Mutational analysis of a minibinder against a Pleurocapsales hydrogenase maturation protease

The starting design is a 78-residue minibinder that rests two helices against its target, a hydrogenase maturation protease from Pleurocapsales. All complexes described here are computed models, and the binding outcomes are predictions drawn from them, not measurements.

Target sequence: MNNNLASTQSKVLIVGYGNDLRSDDGVGQEIAKVVARQNRVGVRSLWRHQLTPELAADIAETELVIFVDAYLASQMQDVQDVKICSVEPLDSGTPSSHSSDPRGVLLLARTVFGHCPPAWLIAVPGTNFELGESFSPTAQKGIKRALEQLDRLLETHRFTIAS

Starting design: MKKKLSKEDAEFYFELLKAELRRLIKLFREAPDDEEAEDIKRRLKGLLKVMKNLDERYDNGNFDEFEEIYEEVEKELQ

A model of the two together, with the target as the first chain:
């Protein structure tokens, strides 16, 4: 089928995760919800309290997966940056039991479905992980910057597949 | 192409997935509203997809056991 429009299948999966009852630990879920509301063609967005094995099926169906979570920022740093890195599956034979480590679910996707797309992790700085649903000023700034980085990753992927 | 799993790895993953299935069924039974119940149902369907593909790769797999589990989950999801 010749289709000049974007595919009806999702090409990119966003997975935001963390405990949304622990203040800044909820930023991954919030970012995933913001992305979902943007209704971008070819982009699916999921949010979870923790990474669970059924996600392997969703991951295996995509060309790119971007995980988003929080990290505890150092109070001694002047700069509280969003961190971005590529993520590789764990080595074979290692159990996929790490609920906060995307490498395990990537291994499961590769093992069970034979497919593990390129993966990125965006880690958003937080300073308050107490019970609560409010984001600290650091986390609020991090959300904005993470959304900007997401835009850049999505644009880069679009150019790569447009070749 | 897909690699064949060792029997030990397949058994480990099968037990992991069964444990998660039991956990999601419990969460489904305890769901406080329809929205959460529907989310858990989608996760259960995804999990069964993982289990089925694991069985296919496990050359002498536990497909009959997966079918019993699948039927029980489908019944629960009605």
């Amino acid at each position: 089928m010749n289709n000049n429009l974007a595919s009806t299948q999702s090409k990119v999966l966003i997975v935001g995760y963390g405990n949304d009852l622990r203040s800044d630990d909820g930023v991954g879920q919030e970012i995933a919800k913001v992305v979902a509301r943007q209704n971008r063609v070819g982009v699916r967005s999921l949010w979870r309290h923790q990474l669970t094995p059924e996600l392997a099926a969703d991951i295996a169906e995509t060309e790119l997966v971007i995980f988003v979570d929080a990290y505890l920022a150092s109070q001694m740093q002047d700069v509280q940056d969003v961190k971005i890195c590529s993520v590789e599956p764990l080595d074979s034979g290692t159990p996929s039991s790490h609920s906060s480590d995307p490498r395990g679910v990537l291994l499961l996707a590769r093992t069970v479905f034979g497919h593990c797309p390129p993966a990125w992790l965006i880690a958003v700085p937080g300073t308050n992980f107490e019970l609560g649903e409010s984001f600290s000023p650091t986390a609020q700034k991090g959300i904005k910057r993470a959304l900007e980085q997401l835009d850049r990753l999505l644009e880069t992927h679009r150019f790569t597949i447009a070749s | 192409m897909k690699k064949k799993l060792s029997k030990e790895d397949a058994e480990f993953y099968f037990e992991l997935l069964k444990a998660e299935l039991r956990r999601l069924i419990k969460l489904f039974r305890e769901a406080p509203d329809d929205e959460e119940a529907e989310d858990i149902k989608r996760r259960l369907k995804g999990l069964l997809k993982v289990m089925k593909n694991l069985d296919e790769r496990y050359d002498n797999g536990n497909f009959d056991e997966f079918e019993e589990i699948y039927e029980e989950v489908e019944k629960e999801l009605q």

On the binder's first helix, F12 lies against target P95, Y13 against target L108, and L17 and E20 against target P53, with E20 also near target E54. On the second helix, R43 and L47 meet target E54, K49 forms a salt bridge with target E61, V50 sits among target A57, V112 and F113, and N53 touches F113. Binder R57 hydrogen bonds to the backbone of target T111, while K2 and L5, in the N-terminal loop, reach target G114 and T111.

Design 1. Carrying E20R, the binder is predicted to bind the target more readily. The original glutamate on the first helix holds a negative charge close to target E54. Arginine keeps the contact with target P53, extends to T52 and forms a salt bridge with E54, so the gain probably comes from turning a repulsion into an attraction. Binder Y58 also comes to rest on target T111. This design becomes the parent.

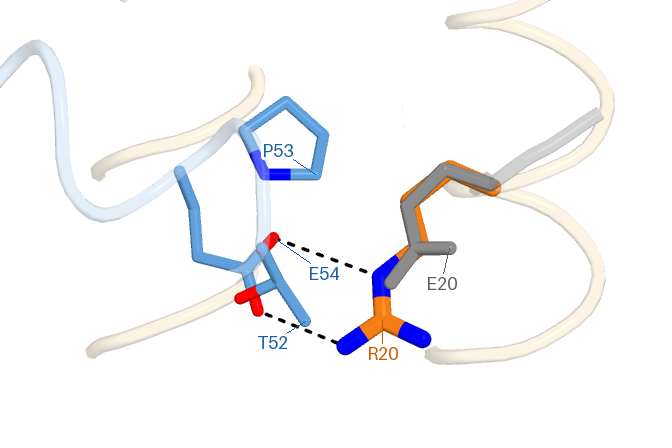
E20R beside target T52, P53 and E54, with the old side chain in gray, the new one in orange and target residues in blue. Here and below, any dashes link polar atoms that lie close in one sampled model; the discussion ignores those that don't recur across predictions.

Design 2. The predicted effect of R20M with L47D, relative to the parent, is to reduce binding greatly. In the parent, binder R20 pairs with target E54 and binder L47 lies against target P53. The variant cannot be placed reliably on the target, so its contacts are unknown. Removing a positive charge and introducing a negative one near E54 is plausibly unfavorable, but the two mutations are not tested apart. Neither is kept.

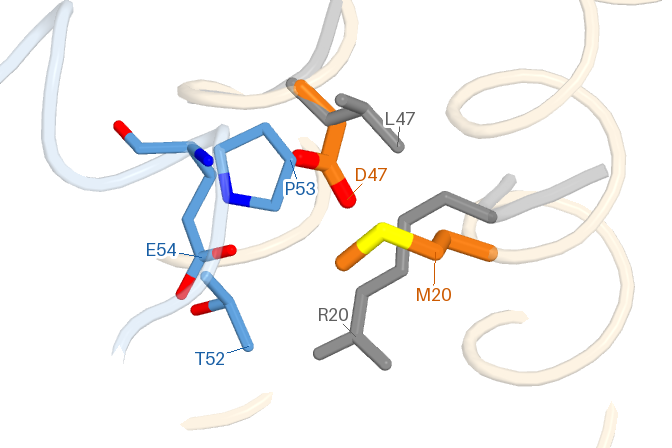
R20M and L47D, shown with target T52, P53 and E54.

Design 3. Adding R42N and G46K to the binder should make binding tighter. Both lie on the second helix, where R42 sits close to the like-charged target R44 and G46 only grazes target E54 and A57. N42 makes no lasting contact, while K46 lies along target A57 and D58 and forms a salt bridge with D58, although it too is near R44. Either the new charge pair or the removal of R42 could account for the gain. Both mutations join E20R in the parent.

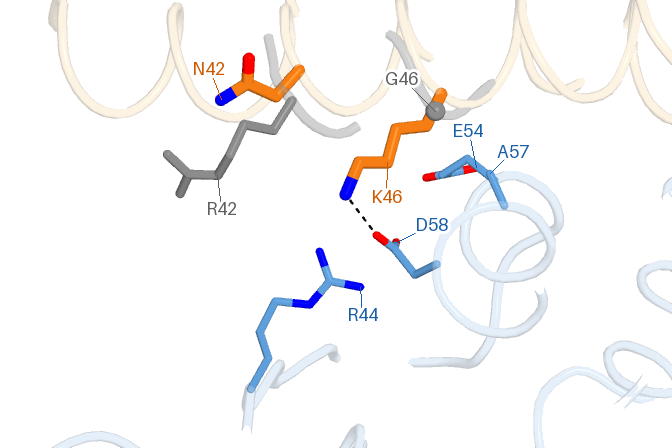
G46K and R42N, shown with target R44, E54, A57 and D58.

Design 4. With D9E and V50I in place, predicted binding is weaker than for the parent. On the first helix, E9 reaches target G93, where D9 has no stable partner. On the second, I50 keeps valine's contacts with target A57, V112 and F113 and adds E54, while binder Y13 leaves target T111. The longer side chains touch more of the target but apparently fit it less well, and this pair alone cannot show which is responsible. The parent is unchanged.

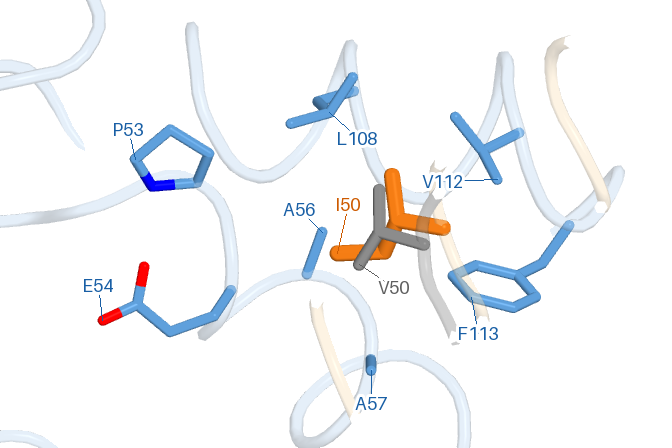
V50I among target P53, E54, A56, A57, L108, V112 and F113.

Design 5. Given R22D and D34E, the binder is expected to bind the target more readily. Neither position 22 on the first helix nor position 34 on the second holds a steady target contact, before or after. Elsewhere, binder L16 settles against target P53, and binder Y58 meets target T111 and hydrogen bonds to its backbone. The effect may be indirect, since local contacts do not explain it. Both mutations are carried into the new parent.

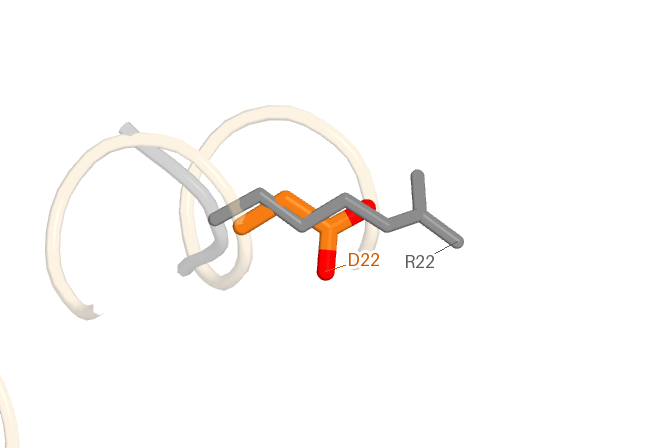
R22D, with no target residue near enough to be drawn.

Design 6. What the S6T and V50I variant does to modeled binding is reduce it sharply. Position 6, in the N-terminal loop, has no regular target partner as serine or threonine. I50 again adds target E54 to valine's contacts. Binder R57 gains a hydrogen bond to the target T111 backbone, but binder F12, L16 and L54 lose their contacts with target P95, P53 and V112, which suggests altered seating of both helices. The mutations are dropped.

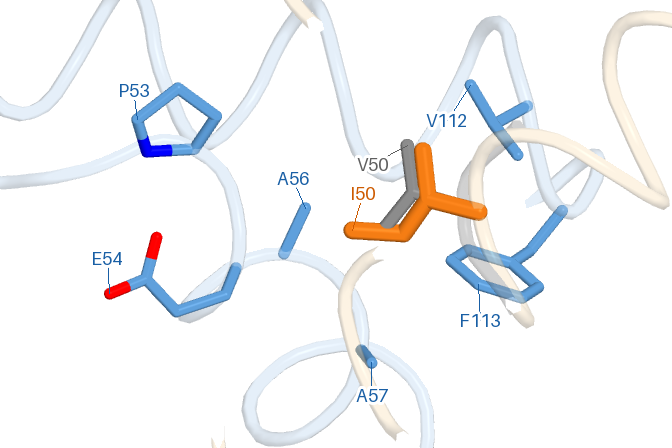
V50I, shown with target P53, E54, A56, A57, V112 and F113.

Design 7. Introducing L17F and R57Q should make binding much weaker. In the parent, binder L17 only brushes target P53, and R57 skims target T111 through G114. F17 lies against both P53 and L108, and Q57 hydrogen bonds to the target V112 backbone. However, binder F12, L16 and L47 lose contact with target P95, P53 and E54. The bulky ring may displace its neighbors, although its effect cannot be separated from that of R57Q. The parent stands.

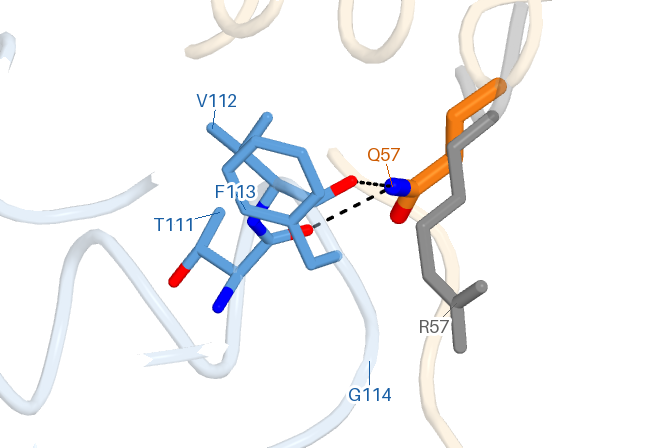
R57Q beside target T111, V112, F113 and G114.

Design 8. With V50I alone in place, computed binding is far weaker than for the parent. Isoleucine retains target A57, V112 and F113 and once more adds E54. Binder R43 gains a salt bridge with E54, but binder K46 comes near the like-charged target R48 and binder L16 leaves target P53. Here the loss belongs to V50I itself. A likely reading is that valine already fills this hydrophobic site, so that one extra methylene group shifts the binder. Valine is retained.

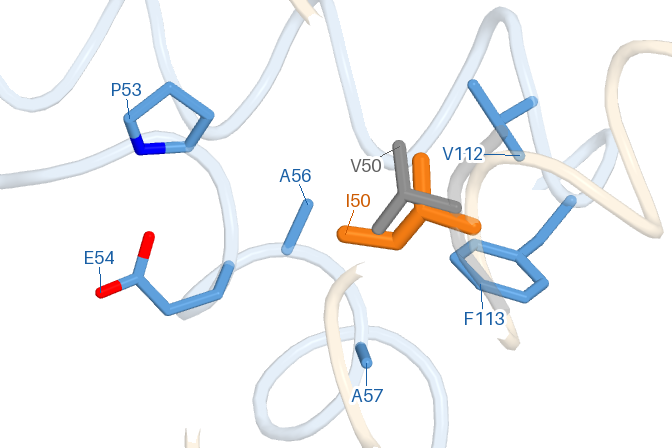
V50I and the surrounding target residues P53, E54, A56, A57, V112 and F113.

Design 9. Bearing N60D, the binder is predicted to bind the target much less readily. This loop position has no sustained target contact in either form. Nearby, binder Y58 loses its hydrogen bond to the target T111 backbone, even as binder R43 and K46 gain salt bridges with target E54 and E61. The new charge may disturb the loop that positions Y58, but the contacts give no direct explanation. The mutation is not kept.

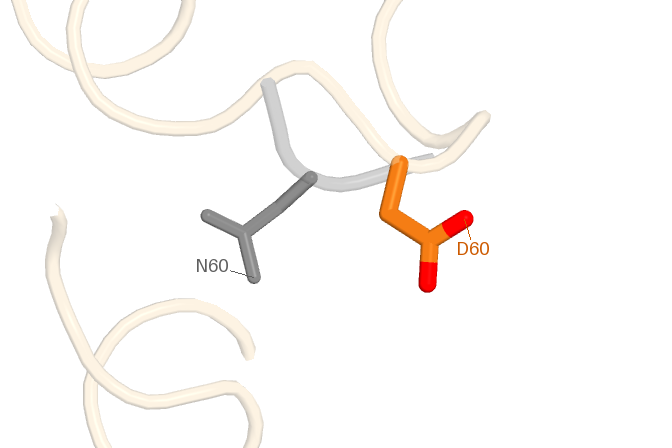
N60D, with the old binder laid onto the new pose and no target residue close enough to be drawn.

Design 10. The modeled effect of K3I with L44I is to reduce binding relative to the parent. In the N-terminal loop, I3 reaches target R110, whereas K3 has no fixed partner. Position 44 on the second helix has none before or after, though a beta-branched isoleucine generally suits a helix less well than leucine. The interface contacts do not account for the decline, and both mutations are discarded.

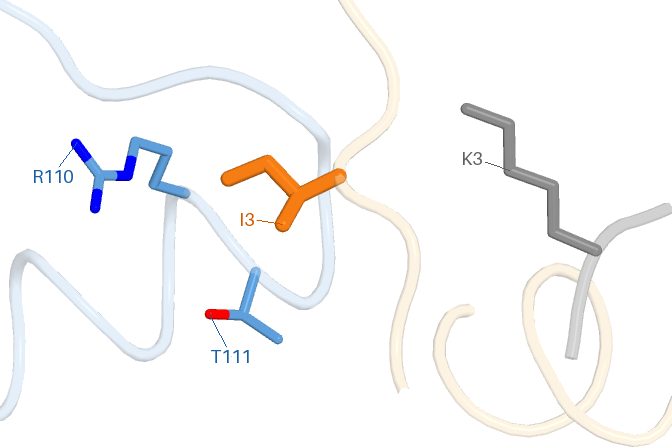
K3I near target R110 and T111, with the old binder laid onto the new pose.

Design 11. Adding V50I and N53K to the binder should weaken binding greatly. I50 picks up target E54 as before, and K53, one helical turn away, touches target V112 as well as the F113 that asparagine contacts. Binder Y13, L16 and L54 lose target T111, P53 and V112. A charged side chain may sit poorly on this nonpolar surface, but V50I alone already gives a large predicted loss, so the share due to N53K is unknown. Neither is carried forward.

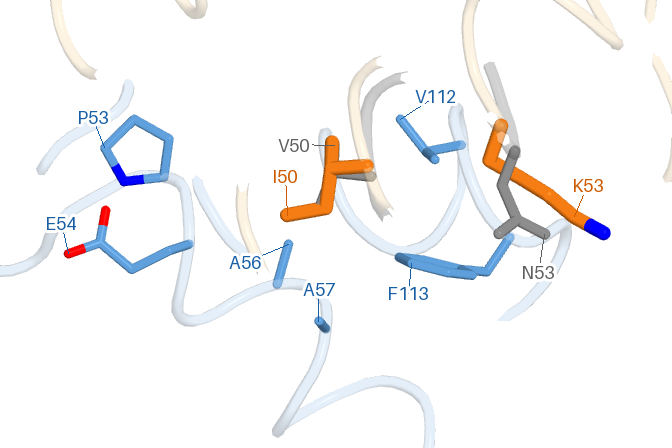
V50I and N53K, shown with target P53, E54, A56, A57, V112 and F113.

Design 12. With N53L in place, binding is expected to be weaker than for the parent. Leucine contacts target V112 and F113, where asparagine meets only F113, which appears a reasonable chemical match. Yet binder K49 loses its salt bridge with target E61, and binder Y13 leaves target T111. The added hydrophobic contact seems not to repay these losses. The parent keeps N53.

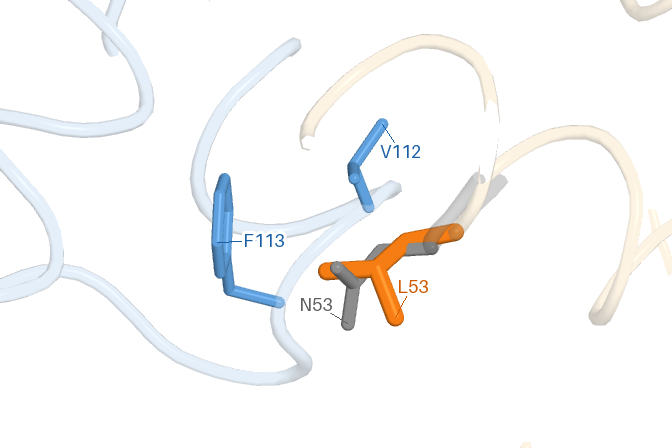
N53L beside target V112 and F113.

Design 13. Carrying D9E and R57F, the binder is computed to bind the target far less readily. E9 turns aspartate's glancing contact with target G93 into a closer one with a backbone hydrogen bond. F57 gives up arginine's light contact with target T111 through G114, and binder Y13 and Y58 both lose T111, including the Y58 hydrogen bond. Loosening around T111 may outweigh the gain at G93, although neither mutation is tested alone. The parent is unchanged.

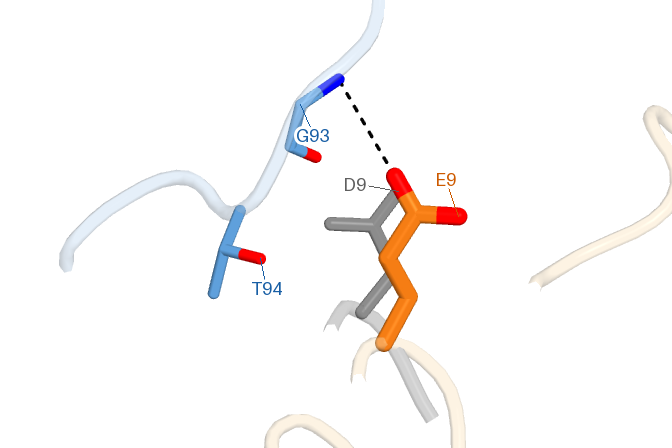
D9E beside target G93 and T94.

Design 14. What the L47N and R57T variant does to predicted binding is reduce it severely. Binder L47 rests against target E54, which the polar N47 hardly reaches, and T57, like arginine, only skims target T111 and V112. Binder K49 loses its salt bridge with target E61 and binder V50 loses target V112. The second helix therefore appears less well seated, despite new contacts from binder L5, Y13 and L17. Both mutations are set aside.

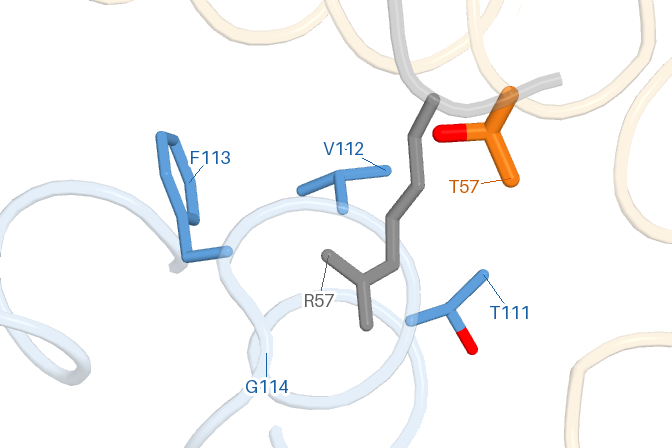
R57T beside target T111, V112, F113 and G114.

Design 15. Introducing F12M should make binding weaker. Both side chains reach from the first helix to target P95, and no contact is lost elsewhere. Aromatic rings often stack favorably on proline, so the flexible methionine may make a poorer version of the same contact. F12 is retained.

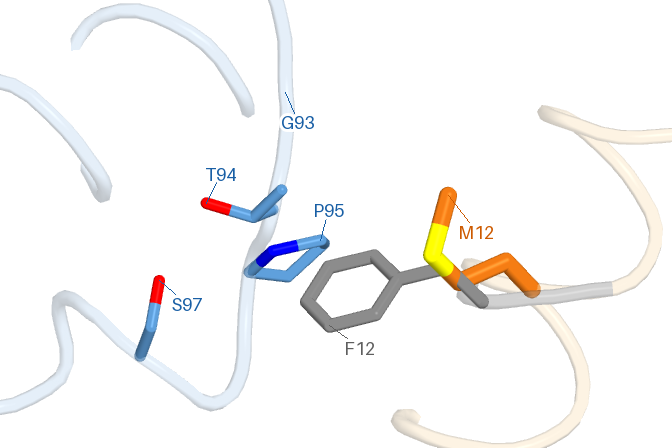
F12M, shown with target G93, T94, P95 and S97.

Design 16. With K49H and L54I in place, modeled binding is much weaker than for the parent. On the second helix, the shorter and largely uncharged H49 keeps lysine's contact with target F113 but not its salt bridge with target E61. I54 touches target V112 as leucine does, while binder Y58 loses both its packing and its hydrogen bond at target T111. The losses at E61 and T111 could each contribute, and neither mutation is isolated. The parent stands.

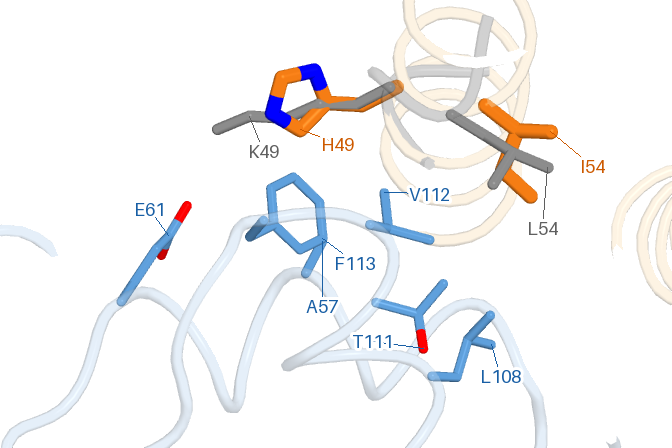
K49H and L54I, shown with target A57, E61, L108, T111, V112 and F113.

The best design overall is design 5, which carries E20R, R22D, D34E, R42N and G46K. It is predicted to bind far better than the starting design, and its interface is modeled with confidence.

Final design: MKKKLSKEDAEFYFELLKARLDRLIKLFREAPDEEEAEDIKNRLKKLLKVMKNLDERYDNGNFDEFEEIYEEVEKELQ

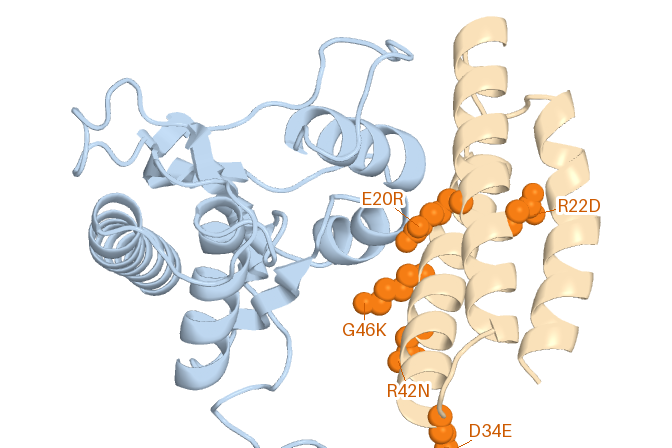
The final complex, with the target in pale blue, the binder in pale orange and the side chains that differ from the start as orange spheres.

The predictions favor a binder that meets the target's acidic helix with long, positively charged side chains: R20 for target E54, K46 for D58 and K49 for E61. They also favor closely fitted nonpolar contacts, with a small valine at binder position 50 against target A57, V112 and F113, and an aromatic ring at position 12 against target P95. Binder L16, L47 and L54 add packing on target P53, E54 and V112, and asparagine is preferred to leucine at position 53, beside target F113. Binder Y13 covers target L108 and T111, and Y58 hydrogen bonds to the T111 backbone, although neither tyrosine is tested by mutation.

The predictions disfavor an acidic residue at binder position 20, isoleucine at 50, methionine at 12 and aspartate at 60. Designs that replace L47, K49 or R57 also fare poorly, but only paired mutations support that caution. A new contact often accompanies weaker predicted binding on this target, so the models favor changes that match its charges while leaving the packing of both helices intact.